Interviewer: The target is an NlpC/P60 domain-containing protein from Flammeovirga: MSSNSSTQQQEASDELPTMTTTQATGQSYNAAGKAKTALKTAWTFKGVKYKIGGTTKKGMDCSGLMLVSWQSANIQLPRTSQQQAKTGKYVPFGSLKPGDLVFFSGPGSNYIKHVGMISKVENGRKYFIHASTSKGVREDEISELYWKKYYKLGRRVH

The starting minibinder is: QQEEIYKRRYEEAMEDIYEALKEQGFTEKEIQRVLRLLKKKGKEQGVEYKDMEPFLDLQLEDVVEEVRQ

Computed backbone of the complex, before any changes:
């Protein structure tokens, strides 16, 4: 049984769920590993300009960034922010941690308009990476009044 | 001091939106209409300069869709 491979030399297992006793998610056998992978991928797009429908270095939209980032961690997300807001499990604001998706509406609407991914939590401040329409892929602080005003929910997909 | 920084950031953000839409093939007429609607909505909502960047992030796609229709 690869068995012999249950040692660390078989760290490159393909099967995500096989058995997670050791968080043997070489390619994301544990939640922290998957989140680190997704965030690393998201940061490779830093500064990429906003493009409606974009999923590449030629241009990226908000849900596209989430999709390609988590795809690199072997988690397939749906294409739109509205669909992504229904994926995974709900996470209360106070429990958000790196990798969690965060969703926002806008004035006069309950529809999800924007999505980002928590990049770090420091001293109670929460930061997220997202595809800004004006500044491209960047990190912002969610607790700033305007972002917090339209914050709707968090999701953990890993 | 902070207001001037945020005003500059807003102006740069609008220029970046212009360039992004231009690169995506929007016409000059469409881009100018998008920018005008964004300014109008910001004024109507009383958005201060410090909040303009997140405002733009939450409004751009709706405004673009409105212009395309």
């Amino acid at each position: 049984m690869s068995s012999n491979s249950s040692t660390q030399q078989q760290e490159a297992s393909d099967e995500l769920p096989t058995m997670t006793t050791t968080q043997a998610t070489g390619q994301s056998y544990n939640a922290a590993g998957k989140a680190k992978t997704a965030l690393k991928t998201a940061w490779t797009f830093k500064g990429v300009k906003y493009k409606i429908g974009g999923t590449t270095k030629k241009g990226m939209d908000c849900s596209g960034l989430m999709l390609v980032s988590w795809q690199s961690a072997n988690i397939q997300l749906p294409r739109t922010s509205q669909q992504q807001a229904k994926t995974g499990k709900y996470v209360p604001f106070g429990s958000l941690k790196p990798g969690d998706l965060v969703f926002f509406s806008g004035p006069g609407s309950n529809y999800i308009k924007h999505v980002g991914m928590i990049s770090k939590v420091e001293n109670g401040r929460k930061y997220f990476i997202h595809a800004s329409t004006s500044k491209g892929v960047r990190e912002d602080e969610i607790s700033e009044l305007y972002w917090k005003k339209y914050y709707k929910l968090g999701r953990r997909v890993h | 001091q902070q207001e001037e920084i945020y005003k500059r950031r807003y102006e740069e953000a609008m220029e970046d939106i212009y360039e992004a839409l231009k690169e995506q093939g929007f016409t000059e007429k469409e881009i100018q209409r998008v920018l005008r609607l964004l300014k109008k909505k910001g004024k109507e909502q009383g958005v201060e300069y410090k909040d303009m960047e997140p405002f733009l992030d939450l409004q751009l796609e709706d405004v673009v869709e409105e212009v395309r229709q």

All structures and binding outcomes here come from prediction, not measurement.

What do the binder mutations D16N and E23K do in the first round?

Designer: Predicted binding is stronger, and this becomes the baseline. In helix 1, D16 forms a salt bridge with the target's K135, whereas neutral N16 hydrogen-bonds to the backbone of neighboring S134. Position 23 has no steady contact before or after, which suggests N16 matters more, though neither mutation is tested alone.

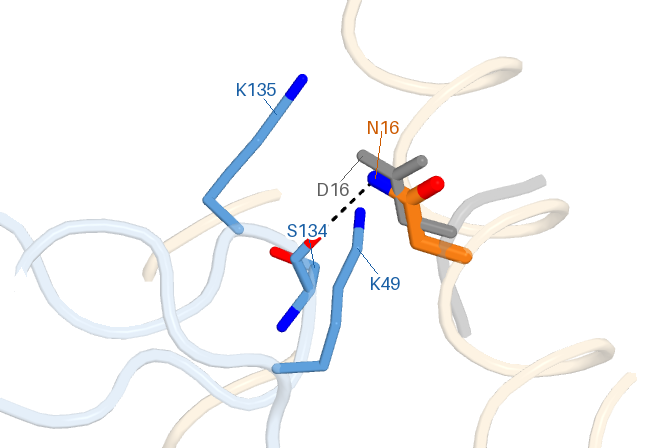
D16N beside target K49, S134 and K135, with the old side chain gray, the new one orange and target residues blue. Throughout, dashed lines are the polar contacts of just the one model drawn; the text goes by what most predictions agree on, which may be fewer bonds.

Interviewer: What about adding N16I, D51E and L56M?

Designer: They make predicted binding far weaker. Isoleucine still touches target S134, but its side chain cannot hydrogen-bond. In helix 3, E51 stays against target Y146, while M56 loses the backbone hydrogen bond to target T133. Two binder glutamates, E12 and E53, also give up salt bridges.

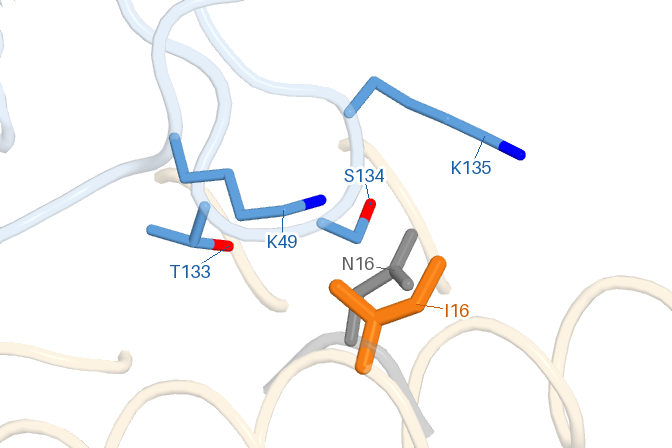
N16I with target T133, S134 and K135.

Interviewer: How do D51I and D57N fare, both in helix 3?

Designer: Predicted binding is much weaker. In the baseline, D51 rests on target Y146, and D57 hydrogen-bonds to target S132 and T133. Both mutations remove a negative charge, but the variant cannot be placed reliably, so its contacts offer no explanation.

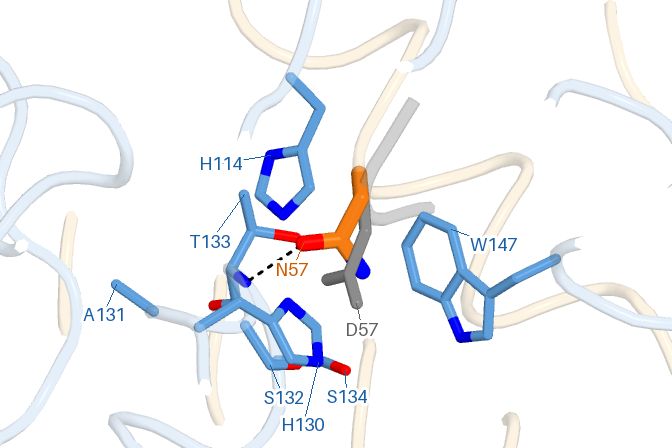
D57N among target H114, S132, T133 and W147.

Interviewer: And A20T with D57Q?

Designer: That pair also gives far weaker predicted binding. T20, in helix 1, gains closer contact with target Y50. Q57 keeps hydrogen bonds to target T133 but trades the one to S132 for H114, and the binder's L56 backbone lets go of T133. The longer side chain may disturb a closely spaced network.

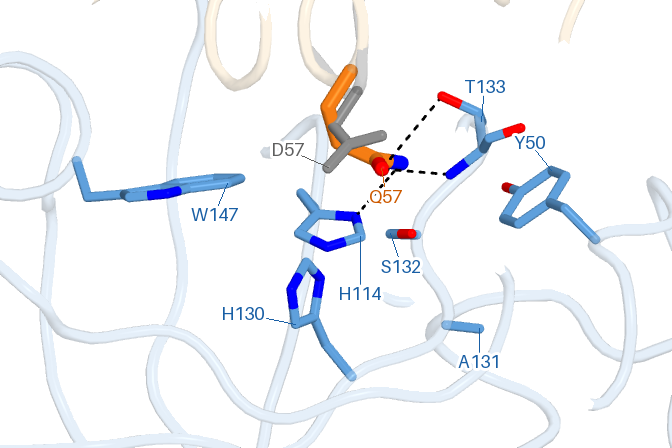
D57Q near target H114, S132, T133 and W147.

Interviewer: What happens with I17S and L60K?

Designer: Binding is predicted to be much weaker. Small, polar S17 loses the packing of I17 on target S134. K60 stays on target T133 and adds a hydrogen bond to its backbone, but the binder's Q24 loses hold of target K51 and I52. The losses along helix 1 may outweigh that gain.

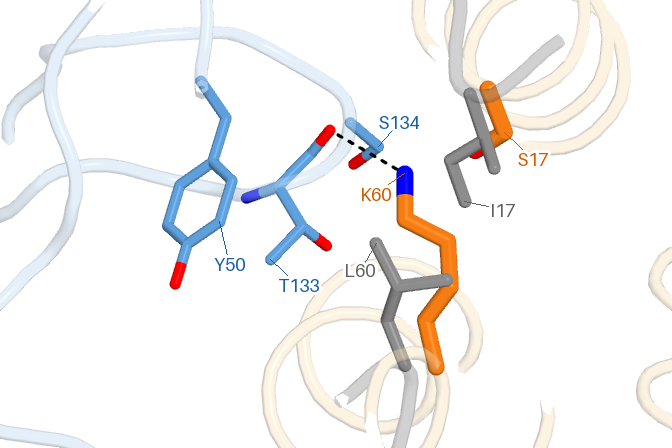
L60K and I17S with target Y50, T133 and S134.

Interviewer: The next round combines N16Y and Q24D. What follows?

Designer: Weaker predicted binding. Y16 spreads across target K49 and T133 through K135 and finds new backbone partners, but loses the hydrogen bond to S134. Shorter D24 no longer bonds to the backbone of target I52, and the binder's E12 and I17 lose contacts too. A wider footprint at one position need not improve the whole.

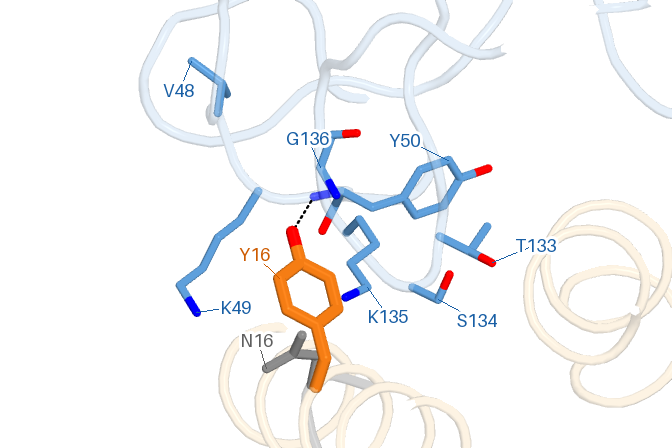
N16Y beside target K49, Y50, S134, K135 and G136.

Interviewer: How about I17L, D57S and L60G?

Designer: Predicted binding comes out weaker. S57 retains hydrogen bonds to target S132 and the T133 backbone, but not the aspartate's packing on W147. L17 leaves target S134, and G60, lacking a side chain, only grazes T133. Thinner packing around this target loop is a plausible cause.

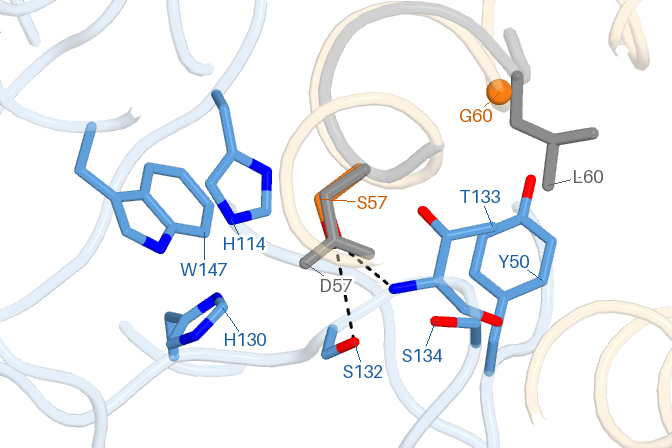
D57S and L60G with target Y50, S132, T133 and W147.

Interviewer: What do E53W, P54M and D62W do to the baseline?

Designer: They leave predicted binding far weaker, with no dependable structure for the complex. In the baseline's helix 3, E53 pairs with target K135 and R138, D62 pairs with target K113, and P54 lies against target Y146 and W147. Tryptophans cannot supply those salt bridges, although losing the proline could matter too.

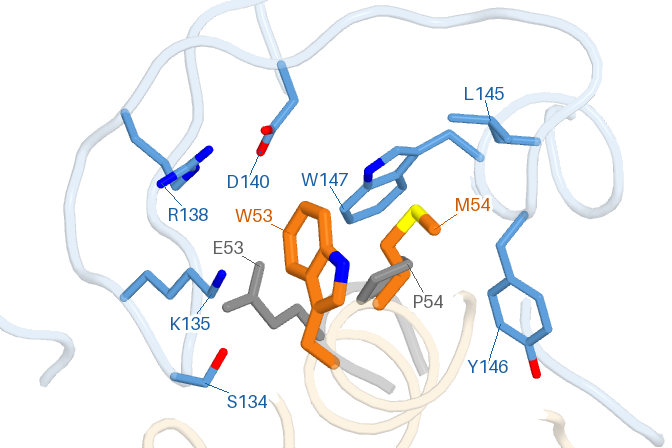
E53W and P54M near target K135, R138, Y146 and W147.

Interviewer: And N16S, A20L and D57P?

Designer: Much weaker binding is predicted, and the binder's placement is uncertain. Proline cannot make D57's side-chain hydrogen bonds to target S132 and T133, and it may distort helix 3. The two mutations in helix 1 could also contribute.

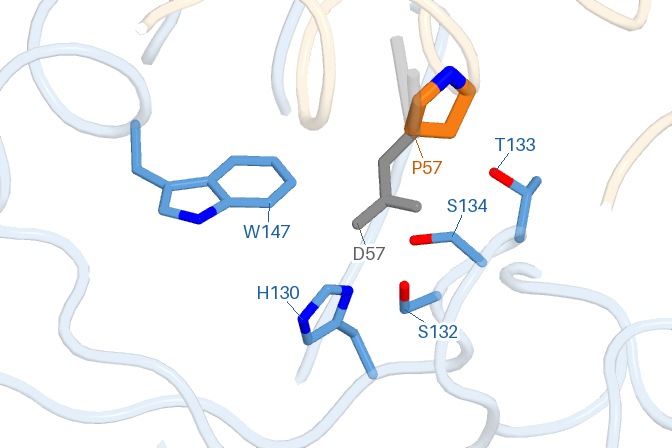
D57P with target S132, T133 and W147.

Interviewer: What comes of D51F with Q59K?

Designer: Predicted binding is far weaker. The baseline sets D51 against target Y146 and Q59 against target P107. The mutations bring a large ring and a positive charge into helix 3, but no trustworthy arrangement emerges to show what either does.

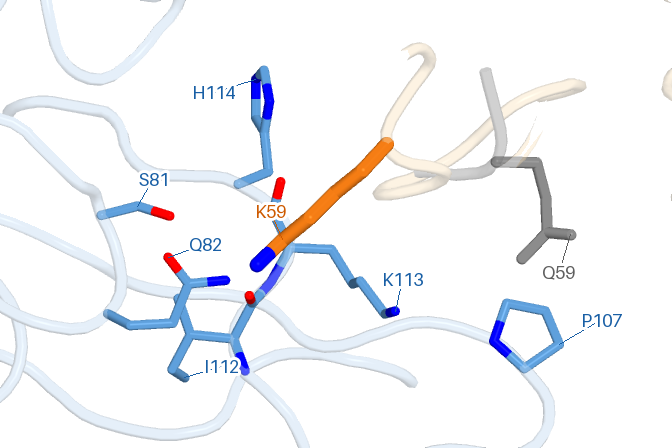
Q59K laid onto the earlier design's pose, near target P107, K113 and H114.

Interviewer: How do D57E and Q59E compare with the baseline?

Designer: They are much weaker in predicted binding, and the new contacts cannot be assigned. Glutamate keeps D57's charge but adds a carbon, so length may matter beside target S132 and T133. The added charge at 59, which faces target P107 in the baseline, is another possible cause.

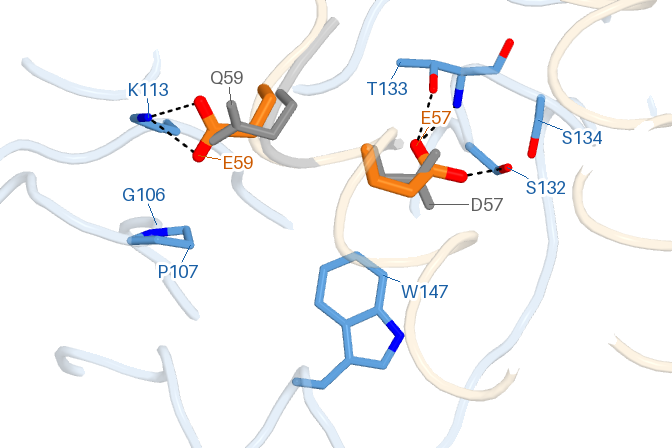
D57E and Q59E with target P107, K113, S132 and T133.

Interviewer: What about Q24E and V64F?

Designer: Predicted binding becomes far weaker. Q24 packs on target K51 and hydrogen-bonds to the backbone of I52, while E24 hardly reaches either. F64, in helix 3, gains packing on that same I52. Glutamate lacks the amide's hydrogen-bond donor, which may be the costly loss.

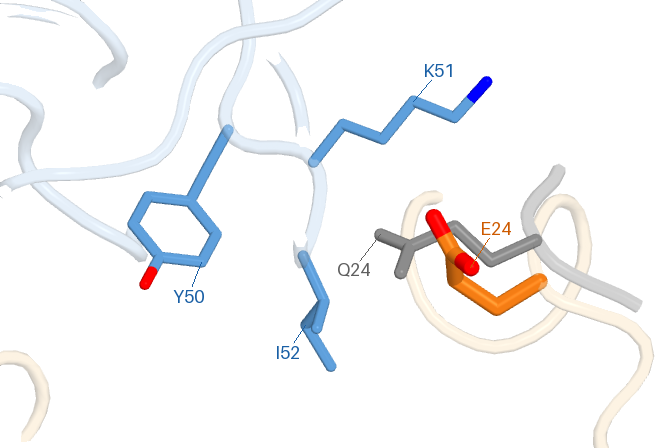
Q24E beside target Y50, K51 and I52.

Interviewer: This round has Q45L, D51G and L58Y. What is the result?

Designer: Far weaker predicted binding, without a reliable pose. The baseline's L58 nestles among target S105, G106, H114, Y146, W147 and Y150, where tyrosine may be too large. Glycine could also loosen helix 3, and the effect of Q45L, in helix 2 by target P107, cannot be separated out.

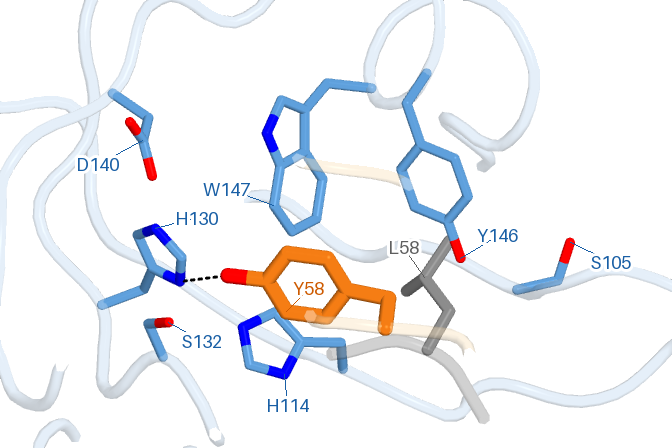
L58Y among target S105, H114, Y146 and W147.

Interviewer: And E12A with L58V?

Designer: Here too, predicted binding is much weaker. A12 gives up helix 1's salt bridge to target K135. V58 only skims the pocket that leucine fills, and the binder's E53 loses its bridge to target R138. Valine seems too short, though the missing charge pairs may share the blame.

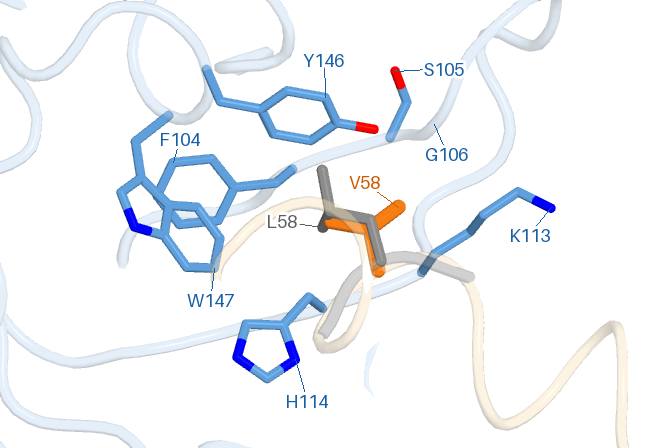
L58V with target S105, G106, Y146 and W147.

Interviewer: What do Q24D, V47K and L58A give?

Designer: Binding is predicted to be far weaker, and the complex has no dependable arrangement. Alanine would probably leave L58's pocket largely empty. Meanwhile, Q24D removes the amide that bonds to target I52, and V47K puts a charge in a binder loop at the edge of target Y146.

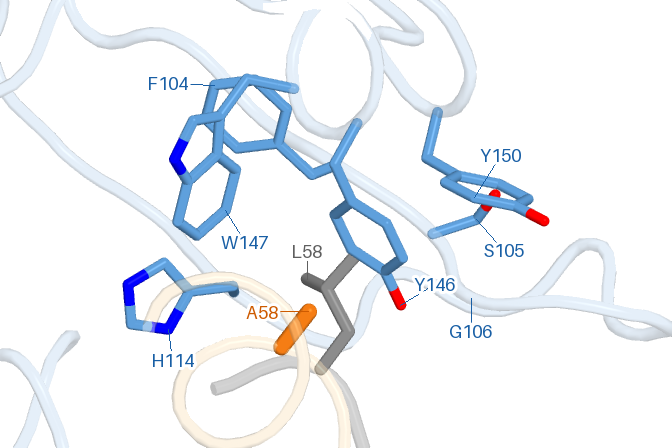
L58A among target H114, Y146, W147 and Y150.

Interviewer: How about E12Q and L60N?

Designer: They make predicted binding much weaker, so the first round's design is still the baseline. The new contacts are uncertain, but neutral glutamine cannot keep E12's salt bridge to target K135, and polar asparagine may substitute poorly for leucine against target T133.

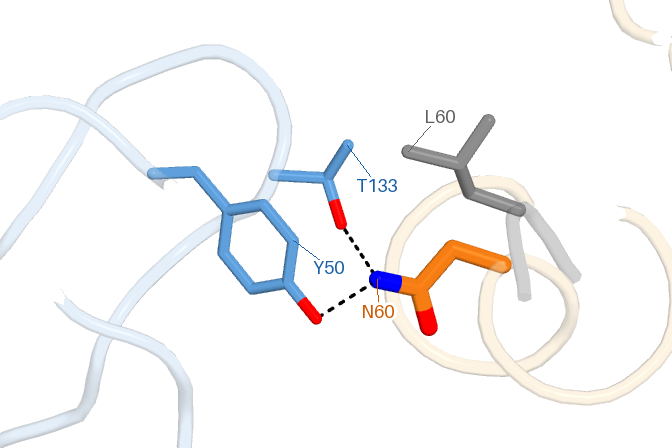
L60N beside target Y50 and T133.

Interviewer: What happens with Q45L and L60F?

Designer: Predicted binding is stronger, and both enter the baseline. L60 packs only on target T133, whereas F60 also reaches Y50 and I52, plausibly because a broad ring can span both loops. L45 keeps glutamine's contact with target P107, which the binder's F55 now joins, although L56 loses its backbone bond to target T133. The gain belongs to the pair.

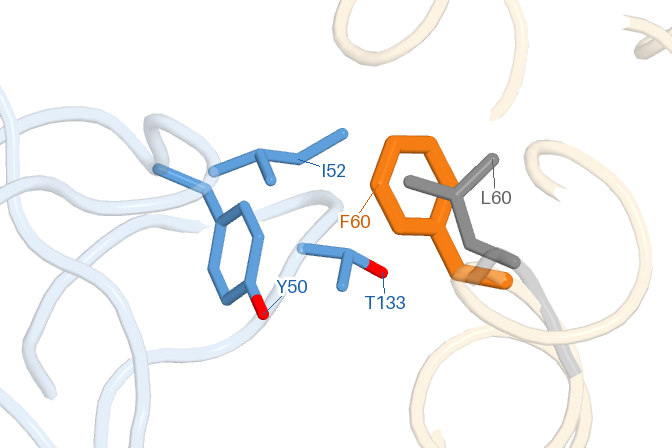
L60F with target Y50, I52 and T133.

Interviewer: On that baseline, what do A20M, K23E and E61D do?

Designer: They give stronger predicted binding, and all three are kept. M20 packs on target Y50, which alanine only brushes. K23E restores the starting glutamate, which now forms a salt bridge with target K49. The binder's shorter D61 keeps its hydrogen bond to Y50 and no longer sits close to the target's own D61, probably easing repulsion. Any of the three could contribute.

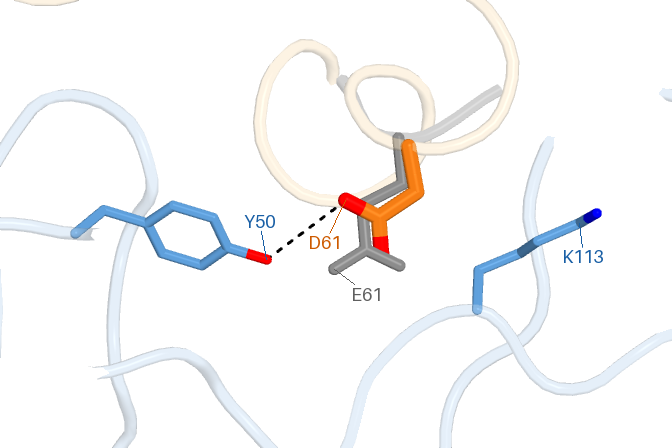
E61D near target Y50 and K113.

Interviewer: And E23L, L56G and V64I?

Designer: Predicted binding is far weaker, so the baseline stands. L23 loses the salt bridge to target K49, and the binder's D61 loses its bond to target Y50, though I64 gains packing on target I52. Position 56 scarcely touches target T133 either way, so any cost of glycine may lie in a less stable helix 3.

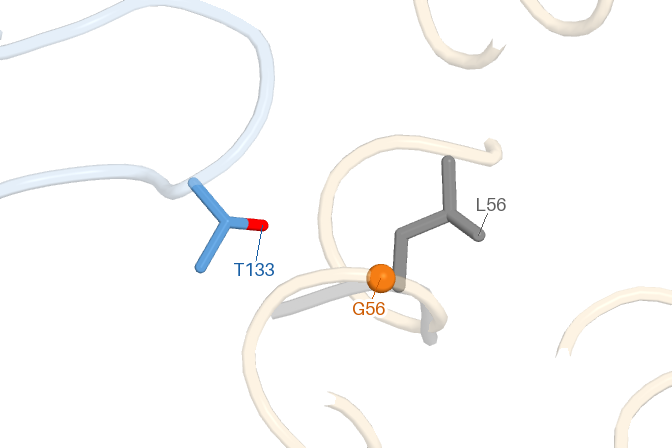
L56G beside target T133.

Interviewer: Which design is best overall?

Designer: The one from round 18, with far stronger predicted binding than the start. It carries D16N, A20M, Q45L, L60F and E61D, with position 23 back at glutamate: QQEEIYKRRYEEAMENIYEMLKEQGFTEKEIQRVLRLLKKKGKELGVEYKDMEPFLDLQFDDVVEEVRQ

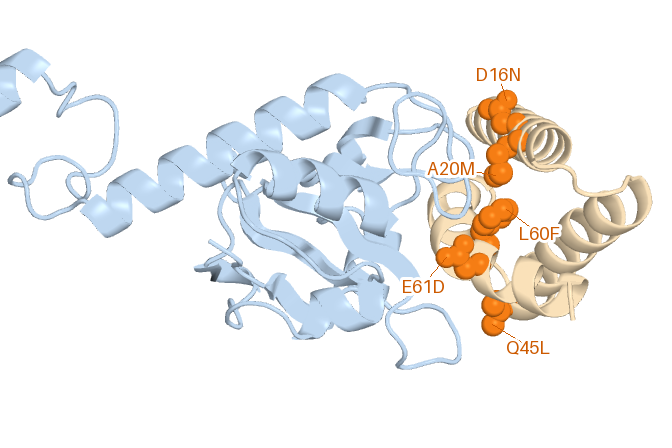
The final complex, with the target pale blue, the binder pale orange and side chains that differ from the start as orange spheres.

Interviewer: What does this target want from a binder?

Designer: Since the mutations come in groups, single-position preferences are inferences. In helix 3, the predictions favor leucine at 58 for the pocket lined by target H114, Y146, W147 and Y150, and aspartate at 57 for hydrogen bonds to target S132 and T133. Nearby, the binder's D51, P54 and F55 cover target Y146, and L45 from helix 2 meets target P107.

Around target Y50 and I52, they favor nonpolar bulk from F60 and M20, with hydrogen bonds from Q24 and a short acid at 61. An amide at 16 and isoleucine at 17 suit target S134. Acids at binder positions 12, 23, 53 and 62 answer the target's K135, K49, R138 and K113.

The predictions disfavor designs that resize L58, replace D57 or D51, turn Q24 acidic, put a polar residue or glycine at 60, or trade those acids' salt bridges for nonpolar side chains.